# Substitutions in an antibody against a bacterial Mut7-C protein

The target was a bacterial ubiquitin Mut7-C domain-containing protein, possibly just one domain of it. Its binding site combined hydrophobic strands with neighbouring loops and a short helix.

Target sequence: MNITLRLYATLNVYLPPESSNNETSLELPEAATISEALGVLGVPMNLPHIIFVNGCHVLRPDLSTHQLQDGDILGVFPAIGGG

Starting antibody Fv: VH: EVQLVESGGGLVQPGGSLRLSCAASGFTIDDFEMNWVRQAPGKGLEWVGEIDDEITGGTTHYAESVKGRFTISRDDSKNSLYLQMNSLKTEDTAVYYCARSDYGAPRRSDSDDDYAPWGQGTTVTVSS VL: DIVMTQTPLSLSVTPGQPASISCKSSQSVLYADVLTLFNWVLQKPGQSPQRLIYEASNRISGVPDRFSGSGSGTDFTLKISRVEAEDVGVYYCMQLGGLKTFGQGTKLEIK

Here is the predicted structure of the unmutated complex.
């Protein structure tokens, strides 16, 4: 399956070098989880803080259990400026 | 069911100290950014401070009006959030709420457990 | 700190009539150019605050469709197309883009 993965702010460094608009297309096994998708790009699991799938918030405890579907748009933000 | 319950409010003299508690149920408090918010009698809501989730280090931030006097902490074993209030002033008189930060829509809203309602609040009165 | 300024601070509305509440932030609440960290919160008489609108325009599950939010950047509006008795309370705008701040509140009453 293919998804659109968007990594914002400081997470942008984990995208492939030729990526633009904070996004890349990612080919995954069927029923891959969010944590598996992030693992493909080597994103440490302590960095995702605000997560959306198709504009819907996914709670951080659910990253390892939320199964993605073909065409999903996964958006991930780090911790919002503390202070 | 997701629930937050505040306690520990009371009457205290200026310069005194008080510790508020917020017991969480239906979710693991360490996984979320948690807030204290207060409301003085007849006034609006005022954010007091926050503690980030433990994965990002549990960093705290405070409103300027309480910085240096209030400390937010939590206890994993009790699934509870705390507000330590020192050097209390009459302007600290308020109902104190704890609240979980929620960003965007819940992933799946099969029940109300995906959103934590604010607690009922606990009243602090600072009076000489 | 980001200052949130609500207008009006008080509304008295005949049932079935529309209401509109404005909120302006002293700085943009758009995070990373895509995420609007702005909510509307309602406190009904004698109750704790409750979430109403997230990301400026999205209703929390169970919120009637007569409520609509709009705006971006620094200027935000909450509209109620036909006010009902259950809508009475104080409405707060709130920004989440750092140190959180609320507007002063808008008290909605029924005539």
């Amino acid at each position: 399956m293919n998804i659109t993965l968007r990594l914002y702010a400081t997470l942008n460094v984990y995208l492939p070098p030729e990526s633009s608009n904070n996004e890349t297309s990612l080919e995954l096994p069927e029923a891959a989880t969010i944590s598996e998708a992030l693992g493909v790009l080597g994103v440490p699991m302590n960095l995702p803080h605000i997560i959306f799938v198709n504009g819907c918030h996914v709670l951080r405890p659910d990253l390892s259990t939320h199964q993605l579907q073909d065409g999903d748009i996964l958006g991930v933000f780090p911790a919002i400026g503390g202070g | 069911e997701v629930q937050l319950v505040e306690s520990g409010g009371g009457l205290v003299q200026p310069g005194g100290s008080l510790r508020l508690s917020c017991a969480a149920s239906g979710f693991t408090i360490d996984d979320f950014e948690m807030n204290w918010v207060r409301q003085a009698p007849g006034k609006g809501l005022e954010w007091v401070g926050e503690i980030d989730d433990e994965i990002t280090g549990g960093t705290t931030h405070y409103a300027e009006s309480v910085k240096g006097r209030f400390t937010i902490s939590r206890d994993d074993s009790k699934n509870s959030l705390y507000l330590q209030m020192n050097s209390l002033k009459t302007e600290d008189t308020a109902v104190y709420y704890c609240a979980r930060s929620d960003y965007g829509a819940p992933r799946r809203s099969d029940s109300d457990d995906d959103y934590a309602p604010w607690g009922q609040g606990t009243t602090v009165t600072v009076s000489s | 700190d980001i200052v949130m300024t609500q207008t009006p601070l008080s509304l008295s509305v005949t049932p079935g009539q529309p209401a509109s509440i404005s909120c302006k932030s002293s700085q943009s609440v758009l995070y990373a150019d895509v995420l609007t960290l702005f909510n509307w919160v309602l406190q009904k008489p004698g109750q704790s605050p409750q979430r109403l609108i997230y990301e400026a325009s999205n209703r929390i599950s169970g919120v009637p469709d007569r409520f609509s939010g709009s705006g971006s950047g620094t200027d935000f509006t909450l509209k109620i197309s036909r006010v009902e008795a259950e809508d009475v309370g104080v409405y707060y705008c709130m920004q989440l883009g750092g140190l959180k701040t609320f507007g002063q509140g808008t008290k909605l009453e029924i005539k």

Target I50, F52 and F77 lay on the strands, H57 in a loop, and R60, P61 and D62 on the helix. Numbering is sequential along each chain, and antibody residues are labelled heavy or light. Every structure and binding outcome was computed, not measured.

## Heavy A105E and R107I

In CDR-H3, heavy A105 and R107 both made backbone hydrogen bonds with target H57, and the arginine also formed a salt bridge with target D62 and touched H66. For this variant, predicted affinity improved, making it the running best.

The isoleucine lost the salt bridge but kept the backbone bond and nestled against target C56, V58 and H66, while the glutamate only grazed H57. Hydrophobic packing may have helped, though neither substitution was tested alone.

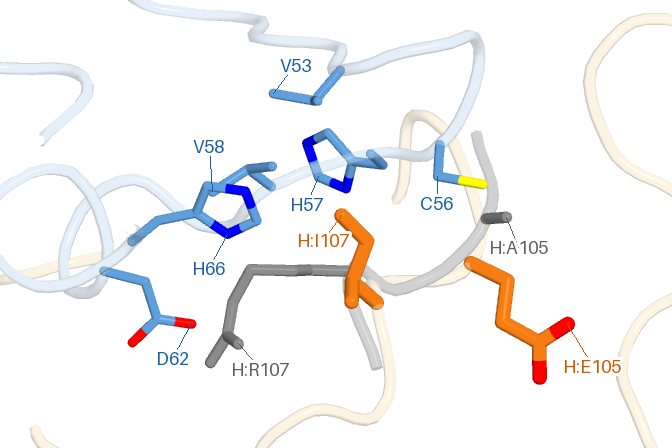
Heavy R107I and A105E (old side chains gray, new orange) beside target V53, C56, H57, V58, D62 and H66 (blue). Each close-up shows one of several predicted models, with close polar atoms joined by dashes; a bond that most other predictions lack is treated as absent in the text.

## Heavy Y103V and light L35E

Heavy Y103 rested on target I50, and light L35, in CDR-L1, on target I50, F52 and F77. This variant was predicted to be a far weaker binder than the running best.

No reliable pose emerged. Placing a charge against hydrophobic strands while shrinking a neighbouring aromatic was plausibly costly.

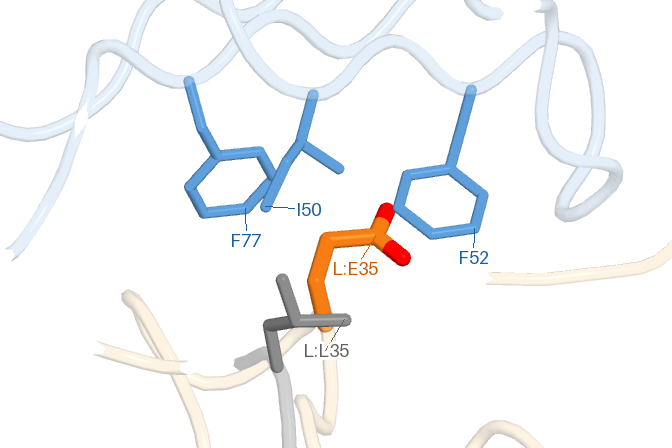
Light L35E beside target I50, F52 and F77.

## Heavy F32M and light G98A

Heavy F32, in CDR-H1, lay against target L59 and P61, while light G98, in CDR-L3, skimmed target I80 and G81. The prediction classed this candidate as affinity-preserving, and it was not carried forward.

Methionine held on to target P61 alone, and alanine stayed peripheral. Contacts gained and lost elsewhere may have balanced out.

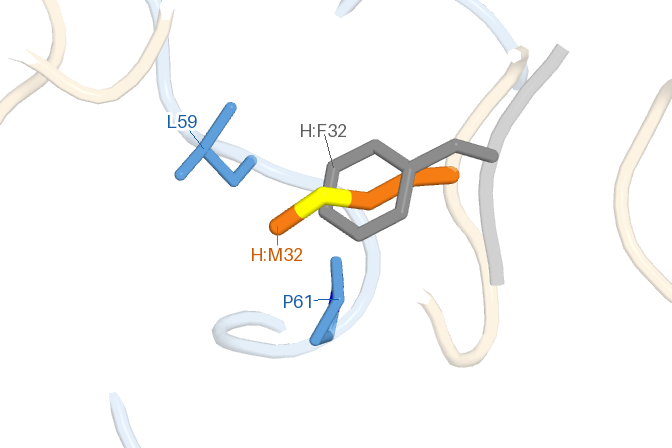
Heavy F32M beside target L59 and P61.

## Heavy Y103N and I107T, light L96K

Heavy Y103 touched target I50, heavy I107 met target C56, V58 and H66, and light L96 brushed target I80. With these substitutions, the binder was expected to grip more loosely than the running best.

Asparagine made only glancing contacts, threonine lost target V58 and H66, and lysine remained marginal. Reduced hydrophobic packing was a likely cause.

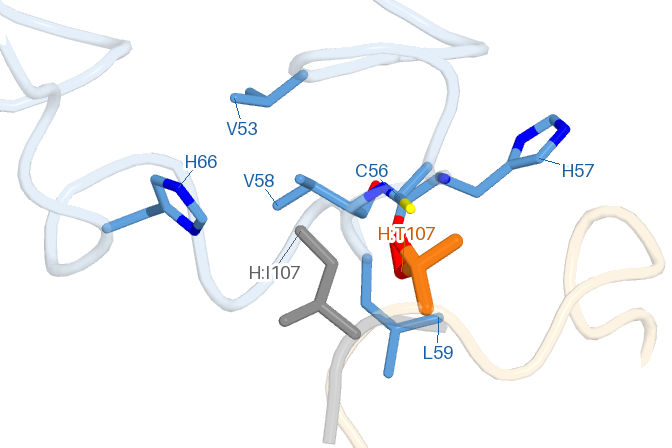
Heavy I107T beside target C56, H57, V58 and H66.

## Heavy I107L, light Y31F and A32R

Heavy I107 sat along the target's H57 loop; light Y31 touched target F77 and I80, and light A32 target Y8 and F77. This candidate was predicted to bind less avidly than the running best.

Its pose was too uncertain to explain the result, although arginine may have crowded the aromatic patch.

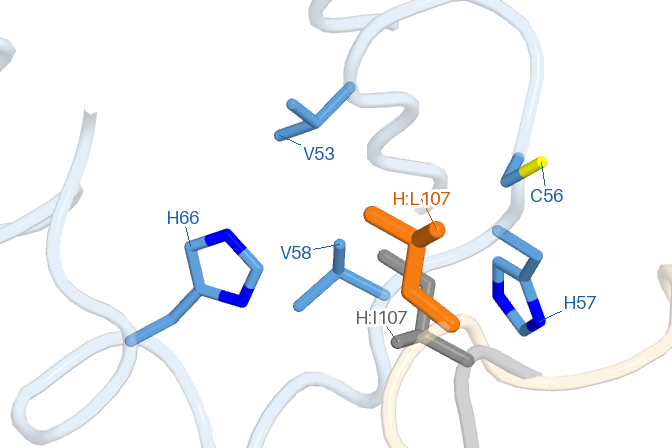
Heavy I107L near target C56, H57, V58 and H66.

## Heavy I55S

Heavy I55, in CDR-H2, leaned on target N46 and R60. For this variant, computed affinity held steady, and the running best stayed unchanged.

Serine hydrogen-bonded to target R60, perhaps compensating for the lost packing.

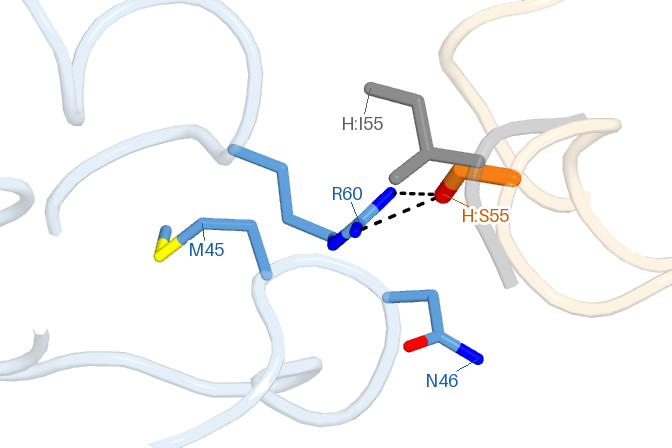
Heavy I55S beside target M45, N46 and R60.

## Heavy T56R

Heavy T56, also in CDR-H2, scarcely reached target N46, P48, H49 and R60. The variant was modelled as a stronger binder and became the running best.

Arginine lay against target N46 and R60 and hydrogen-bonded to the P48 backbone. Its reach and bonding apparently outweighed repulsion from the positive charge of target R60.

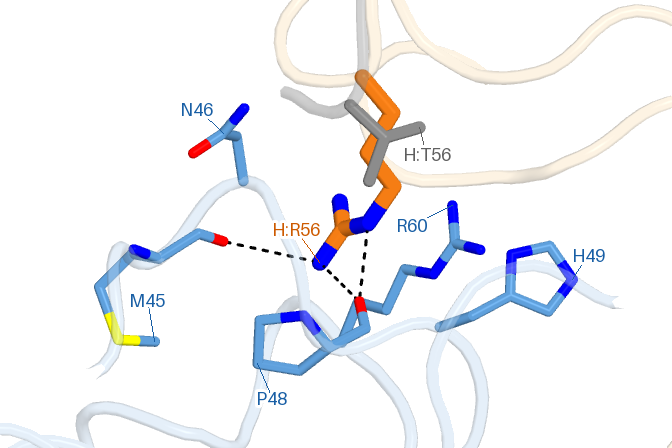
Heavy T56R beside target N46, P48, H49 and R60.

## Heavy R56Y and I107L, light G97L

Heavy R56 engaged target N46, P48 and R60, heavy I107 target C56, H57 and H66, and light G97 grazed target I80. This combination was predicted to be affinity-lowering.

Tyrosine bonded to the backbone of target N46, L47 and P48, heavy L107 exchanged target H66 for V58, and light L97 stayed peripheral. These contacts did not clearly explain the decline.

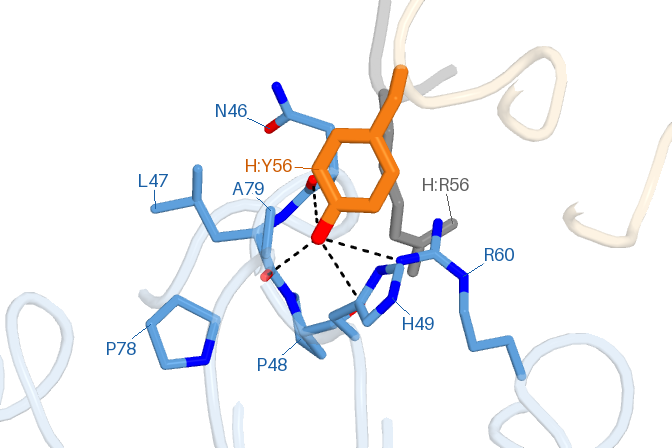
Heavy R56Y beside target N46, L47, P48, H49 and R60.

## Heavy D31W and D52I

Heavy D31 touched target P61, while heavy D52 hydrogen-bonded to target H49 and formed a salt bridge with R60. Once both were replaced, the modelled grip was looser than that of the running best.

Tryptophan covered target R60 and P61, but isoleucine found no lasting contact. Losing the charge pair probably cost more than the ring supplied.

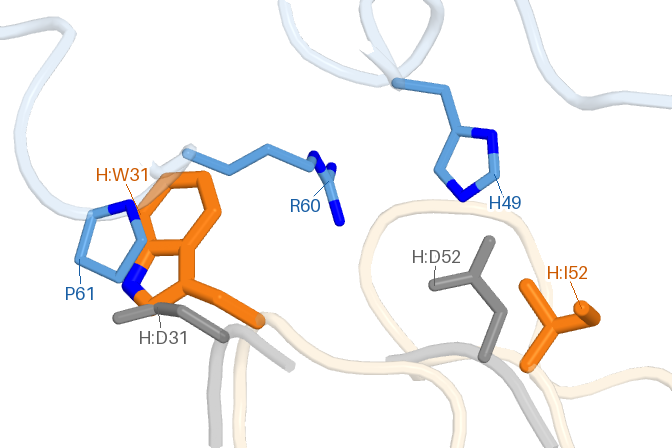
Heavy D31W and D52I beside target H49, R60 and P61.

## Heavy E105V and light G97L

Heavy E105 only brushed target H57, as light G97 did target I80. This candidate was expected to bind far less avidly than the running best.

Valine pressed on target F52 and H57, while leucine added little. The pose shifted and contacts with target N46, C56 and L59 were lost, suggesting that the new packing disturbed the wider fit.

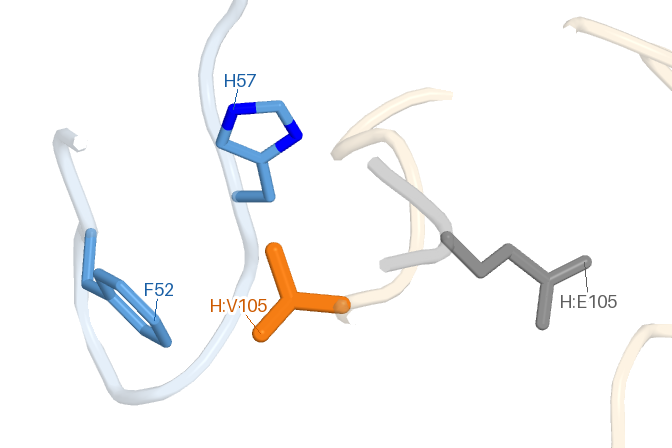
Heavy E105V near target F52 and H57, with the old binder laid onto the new pose.

## Heavy F32R, G104S and I107V

Heavy F32 covered target L59 and P61, the heavy G104 backbone bonded to target H57, and heavy I107 reached target C56 and H66. For this variant, predicted affinity declined sharply.

Arginine gave up the ring's packing, serine touched target H57 without the hydrogen bond, and valine lost target H66 while gaining V58. Any of these losses could have contributed.

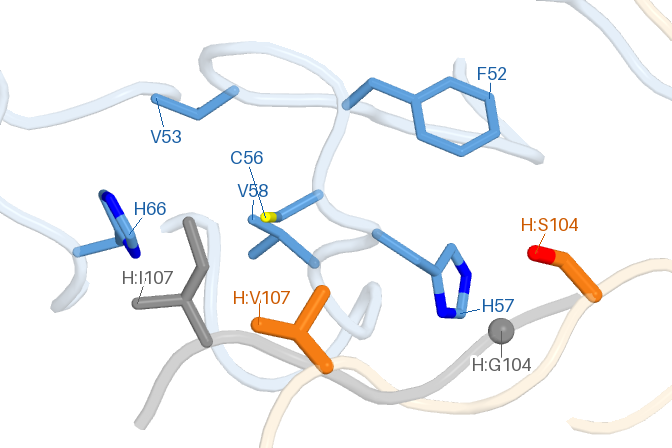
Heavy I107V and G104S beside target C56, H57, V58 and H66.

## Heavy R56T and I107L

Heavy R56 contacted target N46, P48 and R60, and heavy I107 target C56, H57 and H66. This variant was computed to be a weaker binder than the running best.

Threonine hardly reached the target, and leucine again traded target H66 for V58. Undoing the earlier arginine gain may have been enough to explain the result.

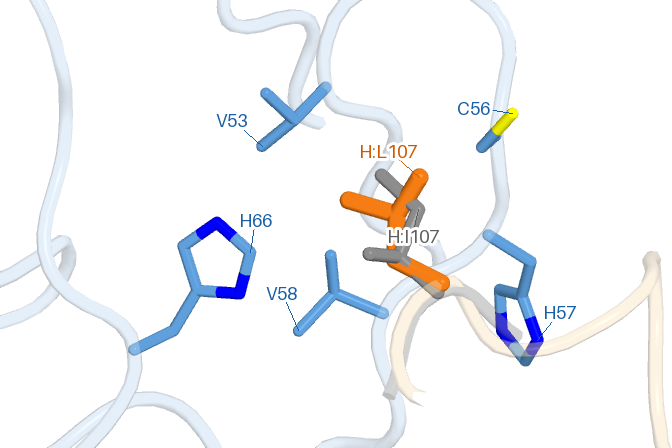
Heavy I107L beside target V53, C56, H57, V58 and H66.

## Heavy E105L

Heavy E105 had only a faint contact with target H57. The prediction marked its substitution as affinity-lowering.

Leucine settled on target F52 and H57, but heavy P106 lost target L59 and heavy I107 lost target C56. As with valine, a larger hydrophobic group here seemed to unseat its CDR-H3 neighbours.

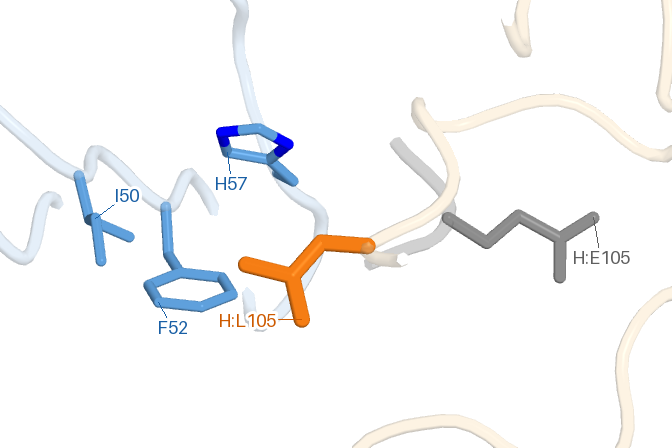
Heavy E105L near target I50, F52 and H57, with the old binder laid onto the new pose.

## Heavy Y103R and light V34W

Heavy Y103 lay on target I50 and H57, and light V34 on target Y8 and F77. With both substituted, the binder was predicted to hold the target more loosely than the running best.

Arginine bonded to the target I80 backbone and tryptophan to target Y8, but the pose moved. Accommodating these long or bulky groups may have strained the fit.

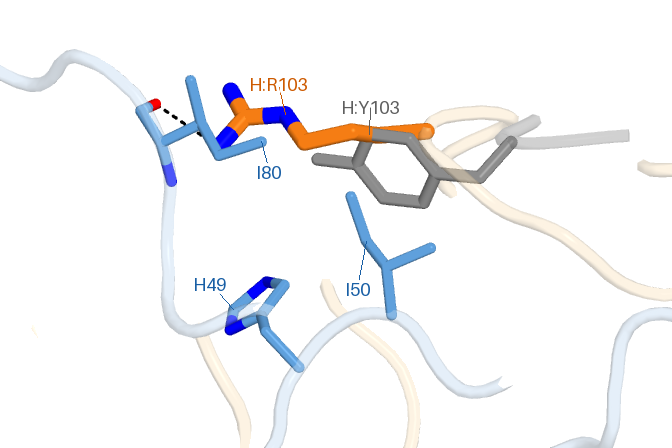
Heavy Y103R near target H49, I50 and I80, with the old binder laid onto the new pose.

## Heavy D52Y and P106Y

Heavy D52 paired with target H49 and R60, and heavy P106 rested on target L59. This candidate was expected to bind less avidly than the running best.

Heavy Y52 bonded instead to the target I80 backbone, while heavy Y106 touched target H57 and L59. The missing salt bridge was again a plausible cause, as was losing proline's rigidity.

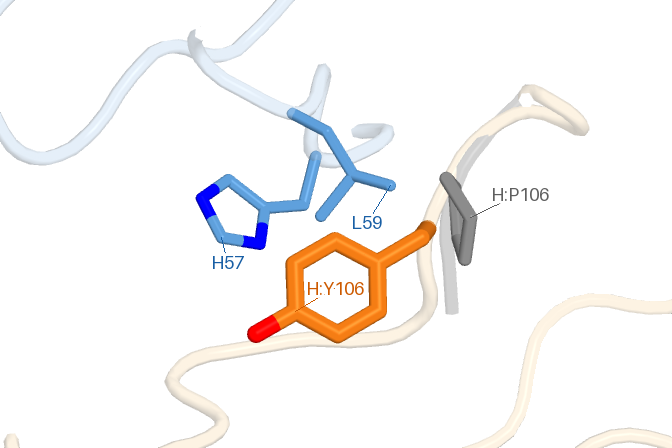
Heavy P106Y beside target H57 and L59.

## Heavy I55V, R56Q and D112E

Heavy I55 touched target N46, heavy R56 engaged target N46, P48 and R60, and heavy D112 had no stable contact. For this variant, computed affinity declined.

Valine and glutamate behaved like their predecessors, while glutamine bonded only to the target N46 backbone. Losing the arginine's contacts seemed the likeliest reason.

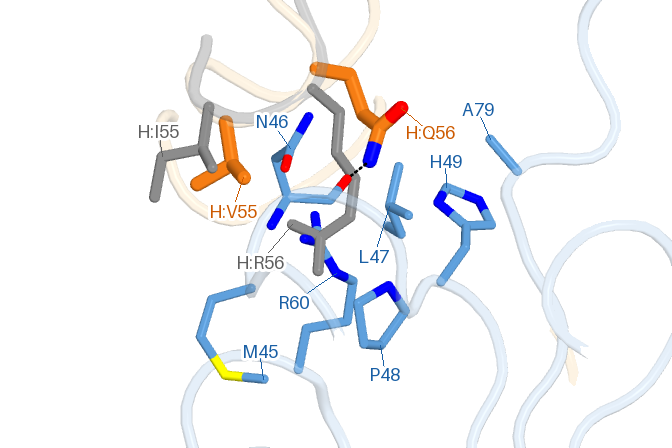
Heavy R56Q and I55V beside target M45, N46, P48 and R60.

## Heavy R56Y

Heavy R56, which lay against target N46 and R60 and bonded to P48, was now changed alone. The variant was predicted to be a weaker binder than the running best.

Tyrosine spread over target N46 through H49, R60 and A79, bonding to the target backbone. The contacts did not explain the loss, showing that a broader footprint need not improve a prediction.

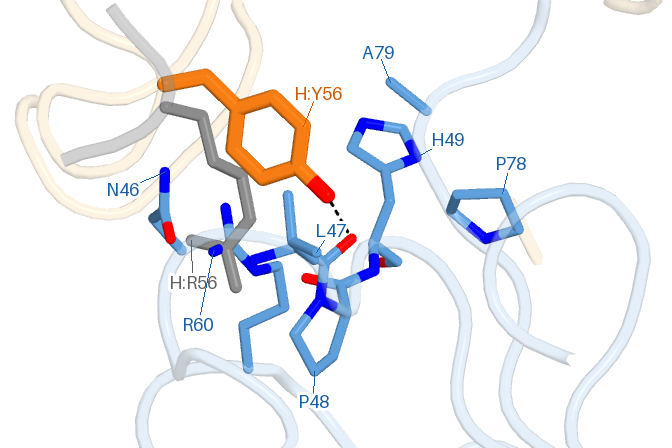
Heavy R56Y beside target N46, L47, P48, H49, R60 and A79.

## Heavy S109P and S111D, light G97Y

Heavy S109 and S111, in CDR-H3, had no persistent target contacts, and light G97 skimmed target I80. The prediction classed this candidate as affinity-enhancing, and it became the running best.

Proline and aspartate also lacked steady contacts, and tyrosine only grazed target I80 and G81, leaving the gain unexplained. Proline might have stiffened the loop, but no substitution was isolated.

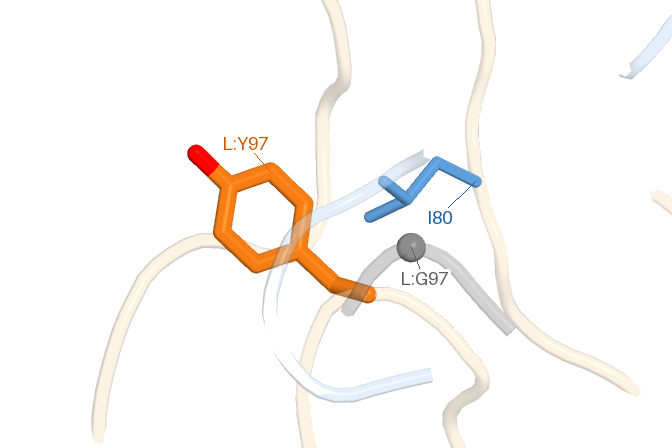
Light G97Y beside target I80.

## The overall best design

The best design carried heavy T56R, A105E, R107I, S109P and S111D, plus light G97Y. It was predicted to bind far better than the start, with moderate confidence in its interface.

Final sequence: VH: EVQLVESGGGLVQPGGSLRLSCAASGFTIDDFEMNWVRQAPGKGLEWVGEIDDEIRGGTTHYAESVKGRFTISRDDSKNSLYLQMNSLKTEDTAVYYCARSDYGEPIRPDDDDDYAPWGQGTTVTVSS VL: DIVMTQTPLSLSVTPGQPASISCKSSQSVLYADVLTLFNWVLQKPGQSPQRLIYEASNRISGVPDRFSGSGSGTDFTLKISRVEAEDVGVYYCMQLYGLKTFGQGTKLEIK

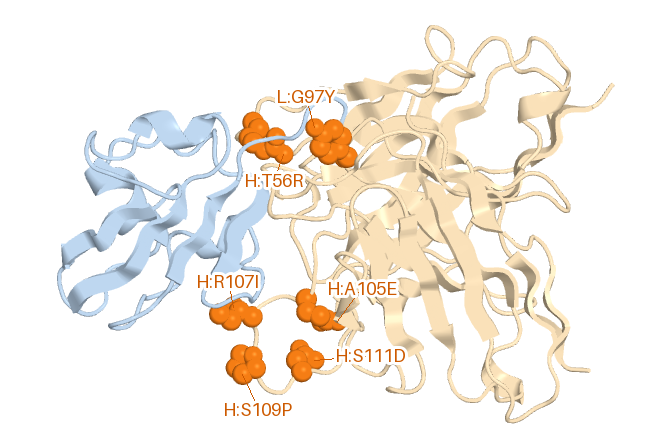
The final complex, with the target pale blue, the binder pale orange and side chains changed from the start as orange spheres.

## What this target wants from a binder

The predictions favored hydrophobic or aromatic cover for target I50, F52, F77 and I80, supplied by heavy Y103 and light Y31, A32, V34, L35 and L37. Along the target's H57 loop, they favored backbone hydrogen bonds from CDR-H3, with glutamate at heavy 105 and isoleucine at heavy 107, although the latter was never varied alone.

Near the target helix, the favored design kept heavy F32 on target L59 and P61, and a CDR-H2 aspartate paired with target R60. Arginine at heavy 56, reaching the target's N46 loop, gave the only predicted gain traced to a single substitution.

The predictions argued against tyrosine at heavy 56 and leucine at heavy 105. Less certainly, because the evidence came from combinations, they also discouraged valine at heavy 105, replacing heavy D52 or Y103, and placing charges on the hydrophobic patch. Added local packing was generally not favored when it displaced the surrounding interface.